Mutational analysis of a nanobody designed against a flavodoxin-like domain

The target was a flavodoxin-like domain-containing protein from an Omnitrophica bacterium.

Target sequence: MKVAIVFYSFSGNTEKAVLFLKNFFLRKNIPVEVFRLKPVKEETSFFRHGMQAFLKEAPPILEINYDLDSYDLVVFASPVWAFTISPALRSYLRKVKNLARKKIVCFLTFGSGVGAKKALRELESILKSKKAEIIFSKSLAGSKVENKSYLEESFRDLTKLF

Starting nanobody, numbered sequentially along the chain: QVKLQESGGGLVQPGESLTLSCAVSVRNFPIAPMGWYRQAPGKQREMVASILIDGNTHYLDSVKGRFTVSRDNTKNTVKLQMNSLKPEDTAIYYCNAGLVRRGLGVQYWGQGTQVTVSS

Co-folded model of the target and the binder:
Amino acid sequence: MKVAIVFYSFSGNTEKAVLFLKNFFLRKNIPVEVFRLKPVKEETSFFRHGMQAFLKEAPPILEINYDLDSYDLVVFASPVWAFTISPALRSYLRKVKNLARKKIVCFLTFGSGVGAKKALRELESILKSKKAEIIFSKSLAGSKVENKSYLEESFRDLTKLF
Amino acid sequence: QVKLQESGGGLVQPGESLTLSCAVSVRNFPIAPMGWYRQAPGKQREMVASILIDGNTHYLDSVKGRFTVSRDNTKNTVKLQMNSLKPEDTAIYYCNAGLVRRGLGVQYWGQGTQVTVSS
């Protein structure tokens, strides 16, 4: 089994949850590769990130692997901004190849929680349009990602499969 | 025809509180992000707090825990609650809003309101 984790993180909250999953797979002797999405022009302002997300923009991102055929499981993660996924993840999903019948995990980190379910359903819809098999999807509170018990409970339905 | 009007600035003692408010006069355009910037004499303008349409917030590190941004989407207002004010918080505070016009994001600024924390 070989795992890819593809994610965007701005404040570090999504990254902390990703590191939890990365360490989980490594402790199970499951190879994992981590692909952090980076916009070509990283906005330093949360205001501008929010505007891009609201407009559902897909800005250019730094070159990265778009062919995930060699992975048995793919994890997608980003923050929730303006009721939707991050612009960087949107850019990746527009170019990604070979997700048909791929087993997918997805999770989003939220601040306020408003619209987190809407954003998660949008991500699920995008992945389903690519004929992916979603085996786990969840929204997580960004304020709680340093709490190991919270992350263990949040991912329990996924981690029990391994 | 977009107008941002700040209020609530003034002179206070260290440790006191102020509430800034900003009303955005706009019709038929969604207001996406809103927030507050500040500029002290001789310094660059800096982001203090931003709040997205979904209520998601981000703060300047030096104001975290002391300042709280909030918005009312029905009144198109944004507020900044400033607690435990320090002399280094002295600045002109600017309201800021992002609007969508024909698929483009356009940023608008208020005139600013002075906050002075005496030493």

All structures were predicted, and every binding outcome was computed from their interfaces rather than measured.

1. The binder mutations D54→Y and Q107→M were together predicted to impair binding severely. In CDR2, D54 had lain against the target's loop residues A82 and F83 and hydrogen-bonded to their backbone, while its own backbone bonded to the target's S112. In CDR3, Q107 had rested on the target's F47. The variant could not be placed reliably. Tyrosine may have been unable to replace aspartate's close polar fit, although the two effects could not be separated.

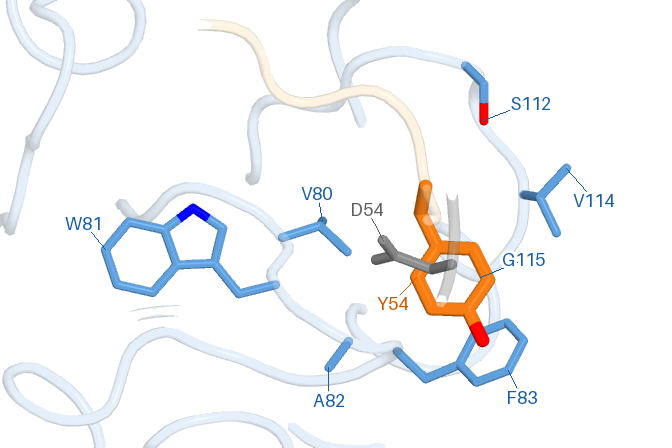
Binder mutation D54→Y beside the target's A82, F83 and S112, with the old side chain gray, the new one orange and target residues blue. These views use one predicted model apiece and draw its polar contacts as dashes; the text follows the consensus of the predictions, so the two can differ.

2. With P30→K and L52→Q, predicted affinity was far lower than for the starting design. P30 in CDR1 had touched the target's F54, and L52 in CDR2 had sat against its F46, G50 and W81. No dependable binding geometry emerged. Both mutations put polar groups against a hydrophobic surface, so either could have been responsible.

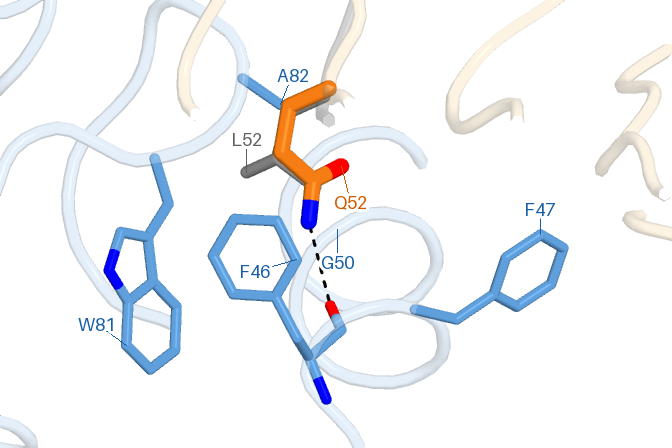
Binder mutation L52→Q near the target's F46, G50 and W81.

3. The CDR3 pair G103→R and Q107→E was computed to be favorable. E107 kept glutamine's contact with the target's F47 and added a salt bridge to the neighboring R48 on the same helix. R103, like the glycine before it, only grazed the target's L55, and the binder's A32 lost contact with the target's M51. The new charge pair was the likeliest source of the gain, though it was not tested alone. This variant became the running best.

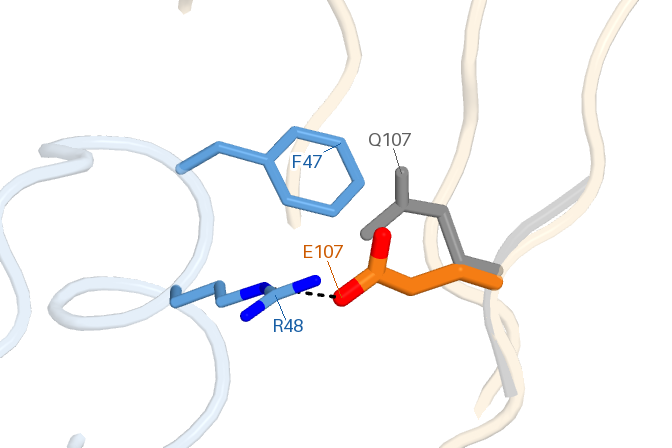
Binder mutation Q107→E with the target's F47 and R48.

4. G55→Y in CDR2 was predicted to improve binding. The glycine had made only marginal contact with the target's S112, whereas the tyrosine lay against V114 in the same target loop. The ring probably covered hydrophobic surface that a residue without a side chain could not reach. Y55 joined R103 and E107 in the running best.

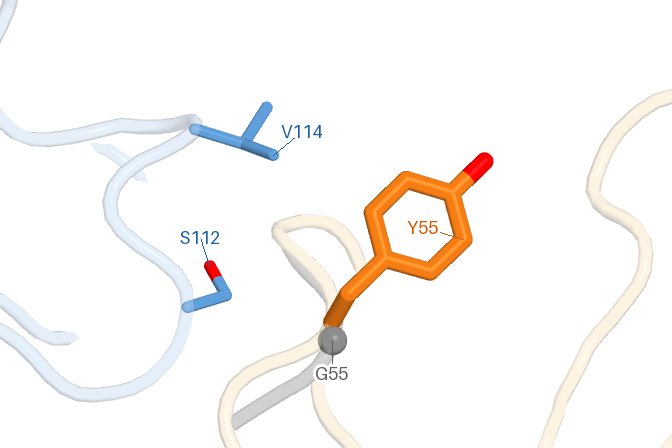
Binder mutation G55→Y near the target's S112 and V114.

5. Combining S50→F with R103→H gave a much lower predicted affinity than the running best. S50 in CDR2 had fitted against the target's F46 and F47, while R103 had scarcely reached its L55. The resulting complex was too uncertain to interpret. A phenyl ring may have crowded a space suited to serine, but the loss of arginine could also have mattered.

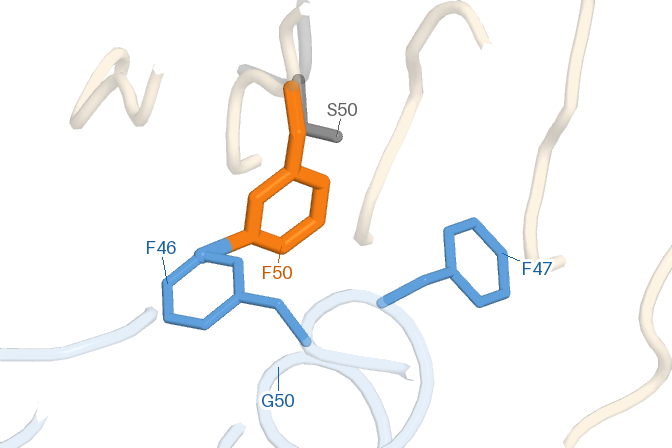
Binder mutation S50→F beside the target's F46, F47 and G50.

6. I53→L with G98→F was computed to be strongly unfavorable. I53 in CDR2 had bridged the target's helical F54 and its loop residues A82 and F83, and G98 in CDR3 had lain just within reach of its F47 and M51. The model found no convincing placement for the variant. Leucine's different branching might have spoiled the fit, or phenylalanine might have demanded room where glycine needed none.

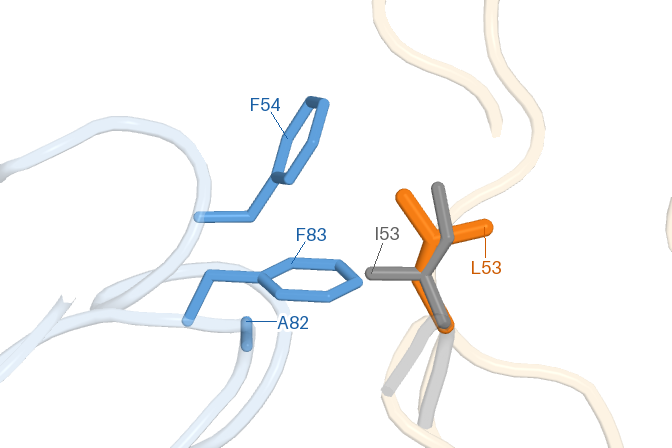
Binder mutation I53→L among the target's F54, A82 and F83.

7. Predicted affinity was far lower after the CDR3 mutations N96→D and L99→Q. D96 still met the target's F47, as asparagine had, and position 99 remained at the fringe of the target's M51. These unchanged contacts did not explain the loss. One possibility was the cost of holding a negative charge against an aromatic face.

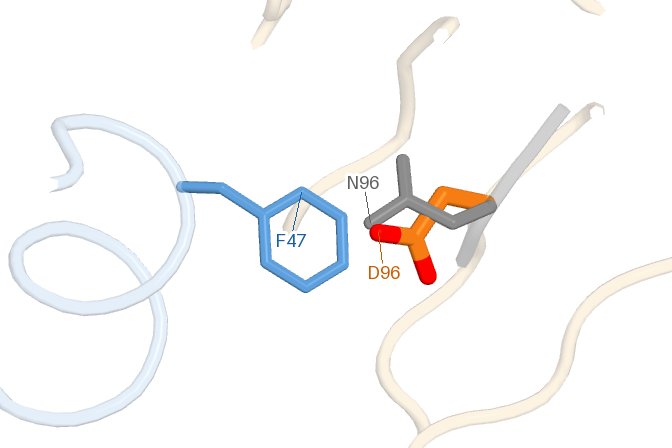
Binder mutation N96→D next to the target's F47.

8. V100→R in CDR3 left predicted affinity essentially unchanged. Arginine preserved valine's contacts with the target's F54 and L55 and added a hydrogen bond to the backbone of that F54. Its aliphatic stem apparently substituted for valine, while the bond may merely have repaid the cost of ordering and desolvating a long, charged side chain. The running best kept V100.

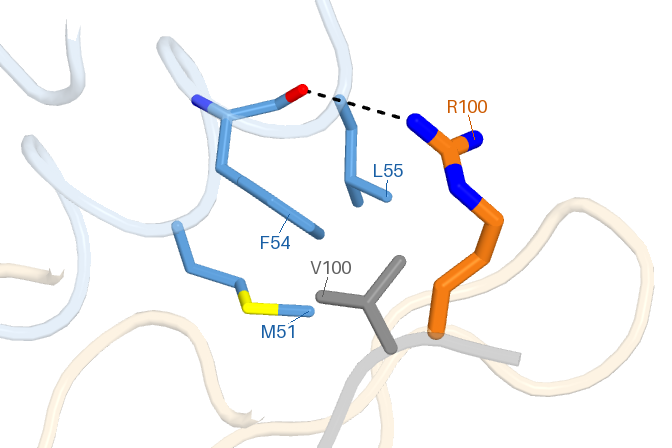
Binder mutation V100→R near the target's M51, F54 and L55.

9. On its own, D54→W was predicted to impair binding greatly. Aspartate's side-chain hydrogen bonds to the backbone of the target's A82 and F83 were given up, and no credible complex was obtained. This variant isolated the importance of binder position 54. Although the target loop carried aromatic side chains, its backbone seemed to require a small polar partner.

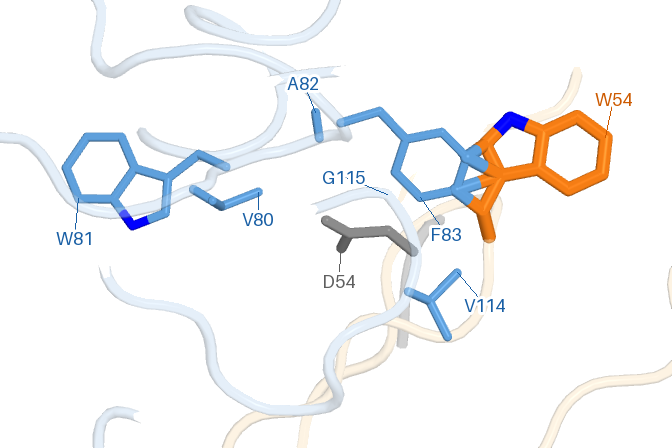
Binder mutation D54→W beside the target's W81, A82 and F83.

10. The single CDR3 mutation A97→R was computed to be highly unfavorable. Alanine had only brushed the target's F47, yet the arginine variant had no reliable docked position. So slight a contact could hardly account for the loss. Position 97 may instead have helped to shape the base of CDR3.

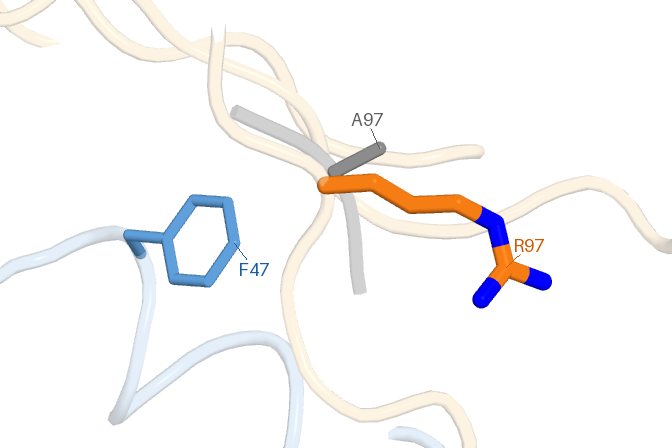
Binder mutation A97→R near the target's F47, with the variant laid onto the earlier design's pose.

11. A32→K together with A97→T lowered predicted affinity sharply. A32 in CDR1 had rested against the target's F54, and A97 had been peripheral to its F47. The new arrangement could not be determined with confidence. Lysine might have been too long and charged for the aromatic contact, or β-branched threonine might have disturbed CDR3.

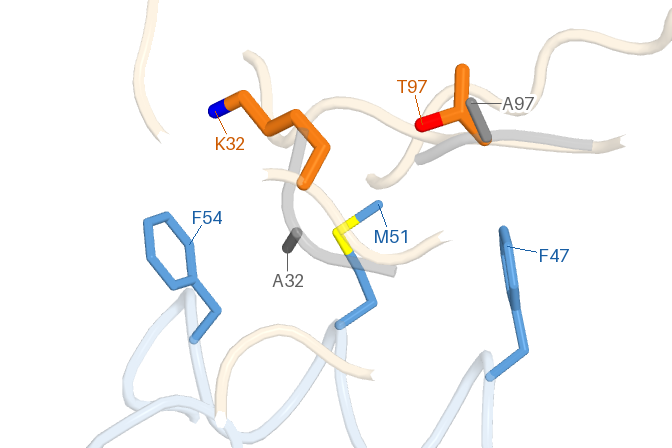
Binder mutations A32→K and A97→T near the target's F47, M51 and F54, with the variant laid onto the earlier design's pose.

12. D54→M and E107→L were jointly predicted to impair binding heavily. Methionine could not reproduce aspartate's hydrogen bonds to the target's A82 and F83, and leucine could not form glutamate's salt bridge to its R48. The binding mode became uncertain. Removing both polar anchors plausibly outweighed any added hydrophobic contact, but their shares were unresolved.

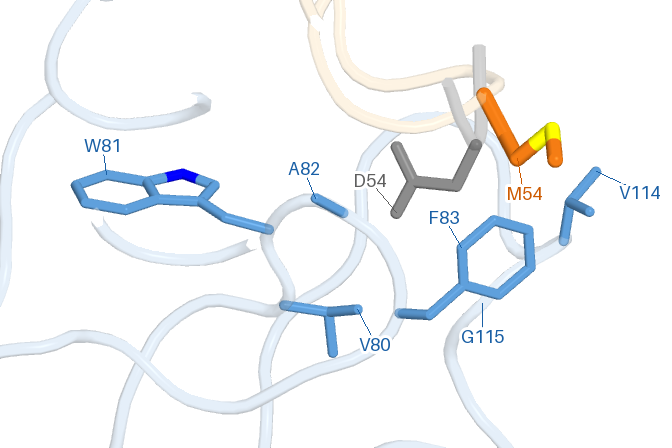
Binder mutation D54→M beside the target's W81, A82 and F83, with the variant laid onto the earlier design's pose.

13. For H58→M with G105→L, predicted affinity was far below that of the running best. M58 in CDR2 retained histidine's contacts with the target's F10 and F46, and L105 in CDR3 pressed against its M51 and L55, which glycine had hardly reached. The contacts alone gave no reason for the decline. Position 58 may have needed a flat ring, or CDR3 may have needed glycine's backbone freedom.

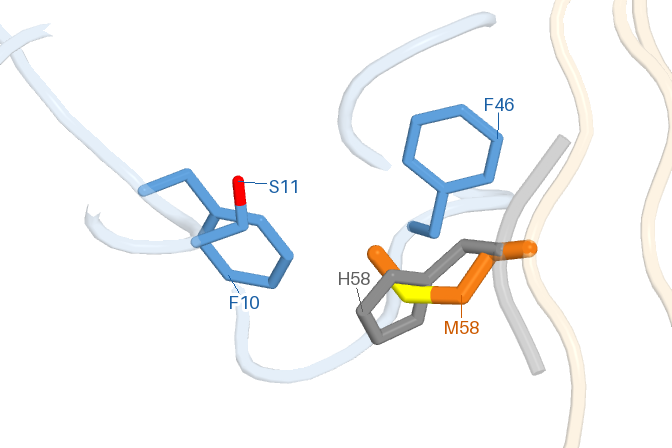
Binder mutation H58→M near the target's F10, S11 and F46.

14. The pairing of D54→Y with N96→P was computed to be very unfavorable. It removed the aspartate that bonded to the target's A82 and F83 and the asparagine that touched its F47, leaving no trustworthy model of the complex. The result agreed with the other replacements of D54, although proline could also have distorted the strand leading into CDR3.

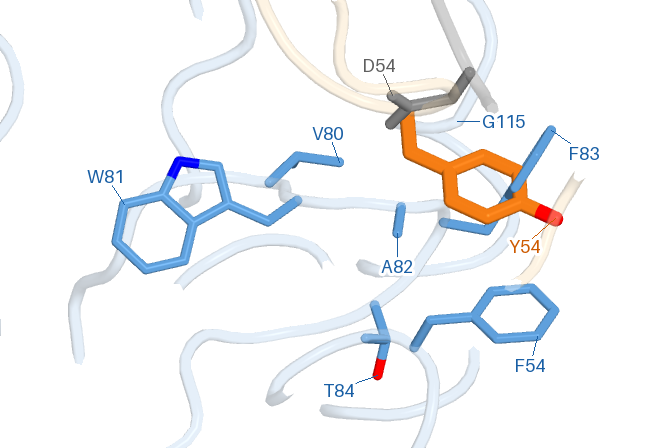
Binder mutation D54→Y near the target's W81, A82 and F83, with the variant laid onto the earlier design's pose.

15. S50→D plus V100→F was predicted to impair binding substantially. D50 kept serine's contacts with the target's F46 and F47 and gained a hydrogen bond to the F47 backbone. F100 reached the target's M51 as well as its F54 and L55. The added contacts thus did not account for the outcome. Burying a carboxylate among aromatic rings may have been costly, or the rigid phenyl group may have fitted less easily than valine or flexible arginine.

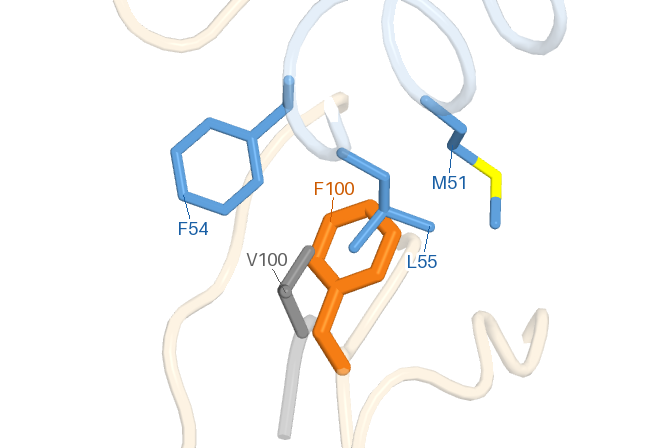
Binder mutation V100→F beside the target's M51, F54 and L55.

16. With H58→Y and L99→V, predicted affinity was higher. Y58 met the same target residues as histidine, F10 and F46, while V99 remained marginal to the target's M51, so no new partner explained the gain. A larger aromatic face may have suited the phenylalanines, consistent with the methionine variant, but valine could also have contributed through the shape of CDR3. Both mutations entered the running best.

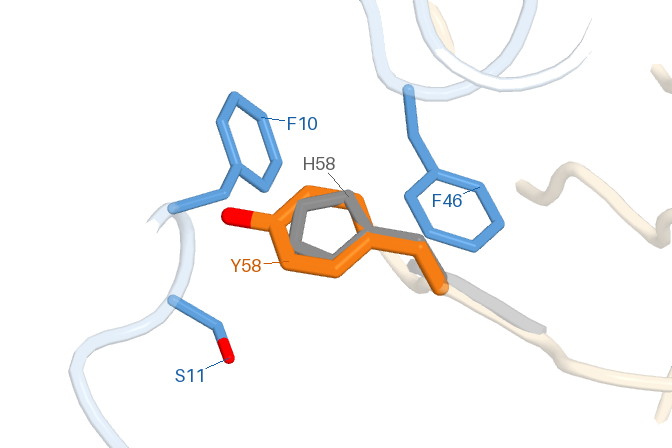
Binder mutation H58→Y near the target's F10, S11 and F46.

17. L52→T with A97→G was computed to be strongly unfavorable. Leucine had occupied the surface formed by the target's F46, G50 and W81, while alanine had only skirted its F47. The variant's position on the target was poorly defined. Threonine, like glutamine earlier, may have been too polar for that patch, and glycine may have loosened the base of CDR3.

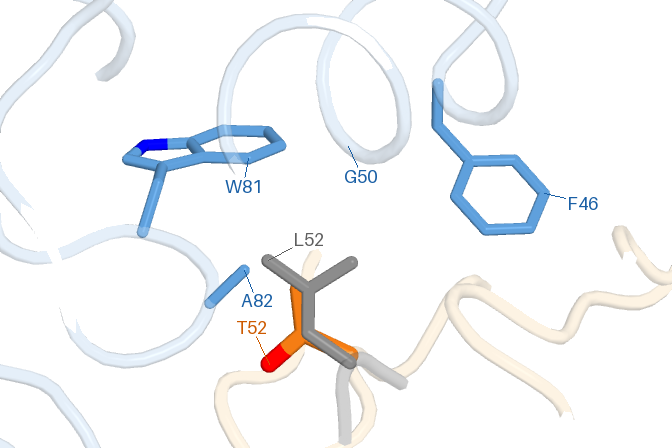
Binder mutation L52→T near the target's F46, G50 and W81.

18. Predicted affinity was much lower with T57→V and N96→Y. Position 57 in CDR2 stayed at the edge of the target's F46, and Y96 touched its F47, as asparagine had. Elsewhere, the binder's framework residues Y37 and M47 gained contact with the target's F47, while the binder's N56 and E107 lost theirs with the target's F46 and F47, respectively. The bulkier tyrosine may have shifted the interface, although its effect was not isolated.

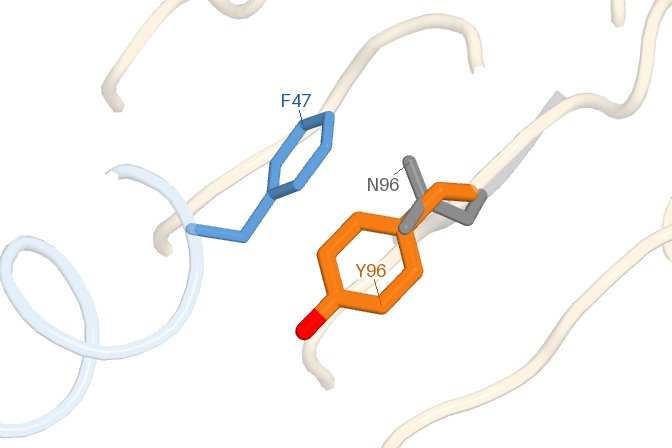
Binder mutation N96→Y next to the target's F47.

The best design overall was variant 16, which carried G55→Y, H58→Y, L99→V, G103→R and Q107→E. Its interface was modelled with confidence, and its predicted affinity was far higher than that of the starting nanobody.

Final sequence: QVKLQESGGGLVQPGESLTLSCAVSVRNFPIAPMGWYRQAPGKQREMVASILIDYNTYYLDSVKGRFTVSRDNTKNTVKLQMNSLKPEDTAIYYCNAGVVRRRLGVEYWGQGTQVTVSS

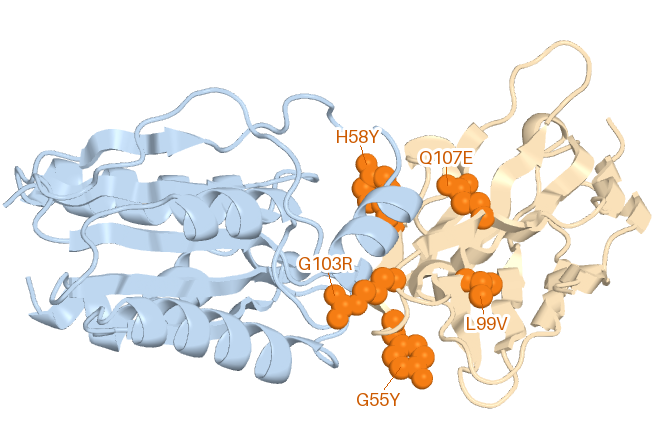
The final complex, with the target pale blue, the binder pale orange and the side chains that differ from the start as orange spheres.

The predictions favored a binder that covered the target's hydrophobic helical face and anchored itself to the adjoining loops. CDR2 carried much of this interface. It supplied aspartate at position 54 for the backbone of the target's A82 and F83, N56 for the backbone of its V80, and the aliphatic L52 and I53 for the surface spanning its F46, W81, F54 and F83. Tyrosine was favored at binder position 55, against the target's V114, and was part of a favorable pair at position 58, against its F10 and F46.

Along the helix, the best design kept the compact P30, A32 and P33 against the target's F47, M51 and F54, and the small, neutral S50 and N96 beside its F47. An acidic residue at binder position 107 complemented the target's R48, while position 100 accepted valine or arginine against its F54 and L55.

The predictions argued most directly against bulky or hydrophobic replacements for the binder's D54 and against arginine in place of its A97. Evidence from paired mutations also cautioned against other changes at binder position 97, polar residues at 52, and added charge or bulk at 50 and 96. Extra contacts did not by themselves raise predicted affinity, and the favorable variants all left the central contacts of L52, I53 and D54 intact.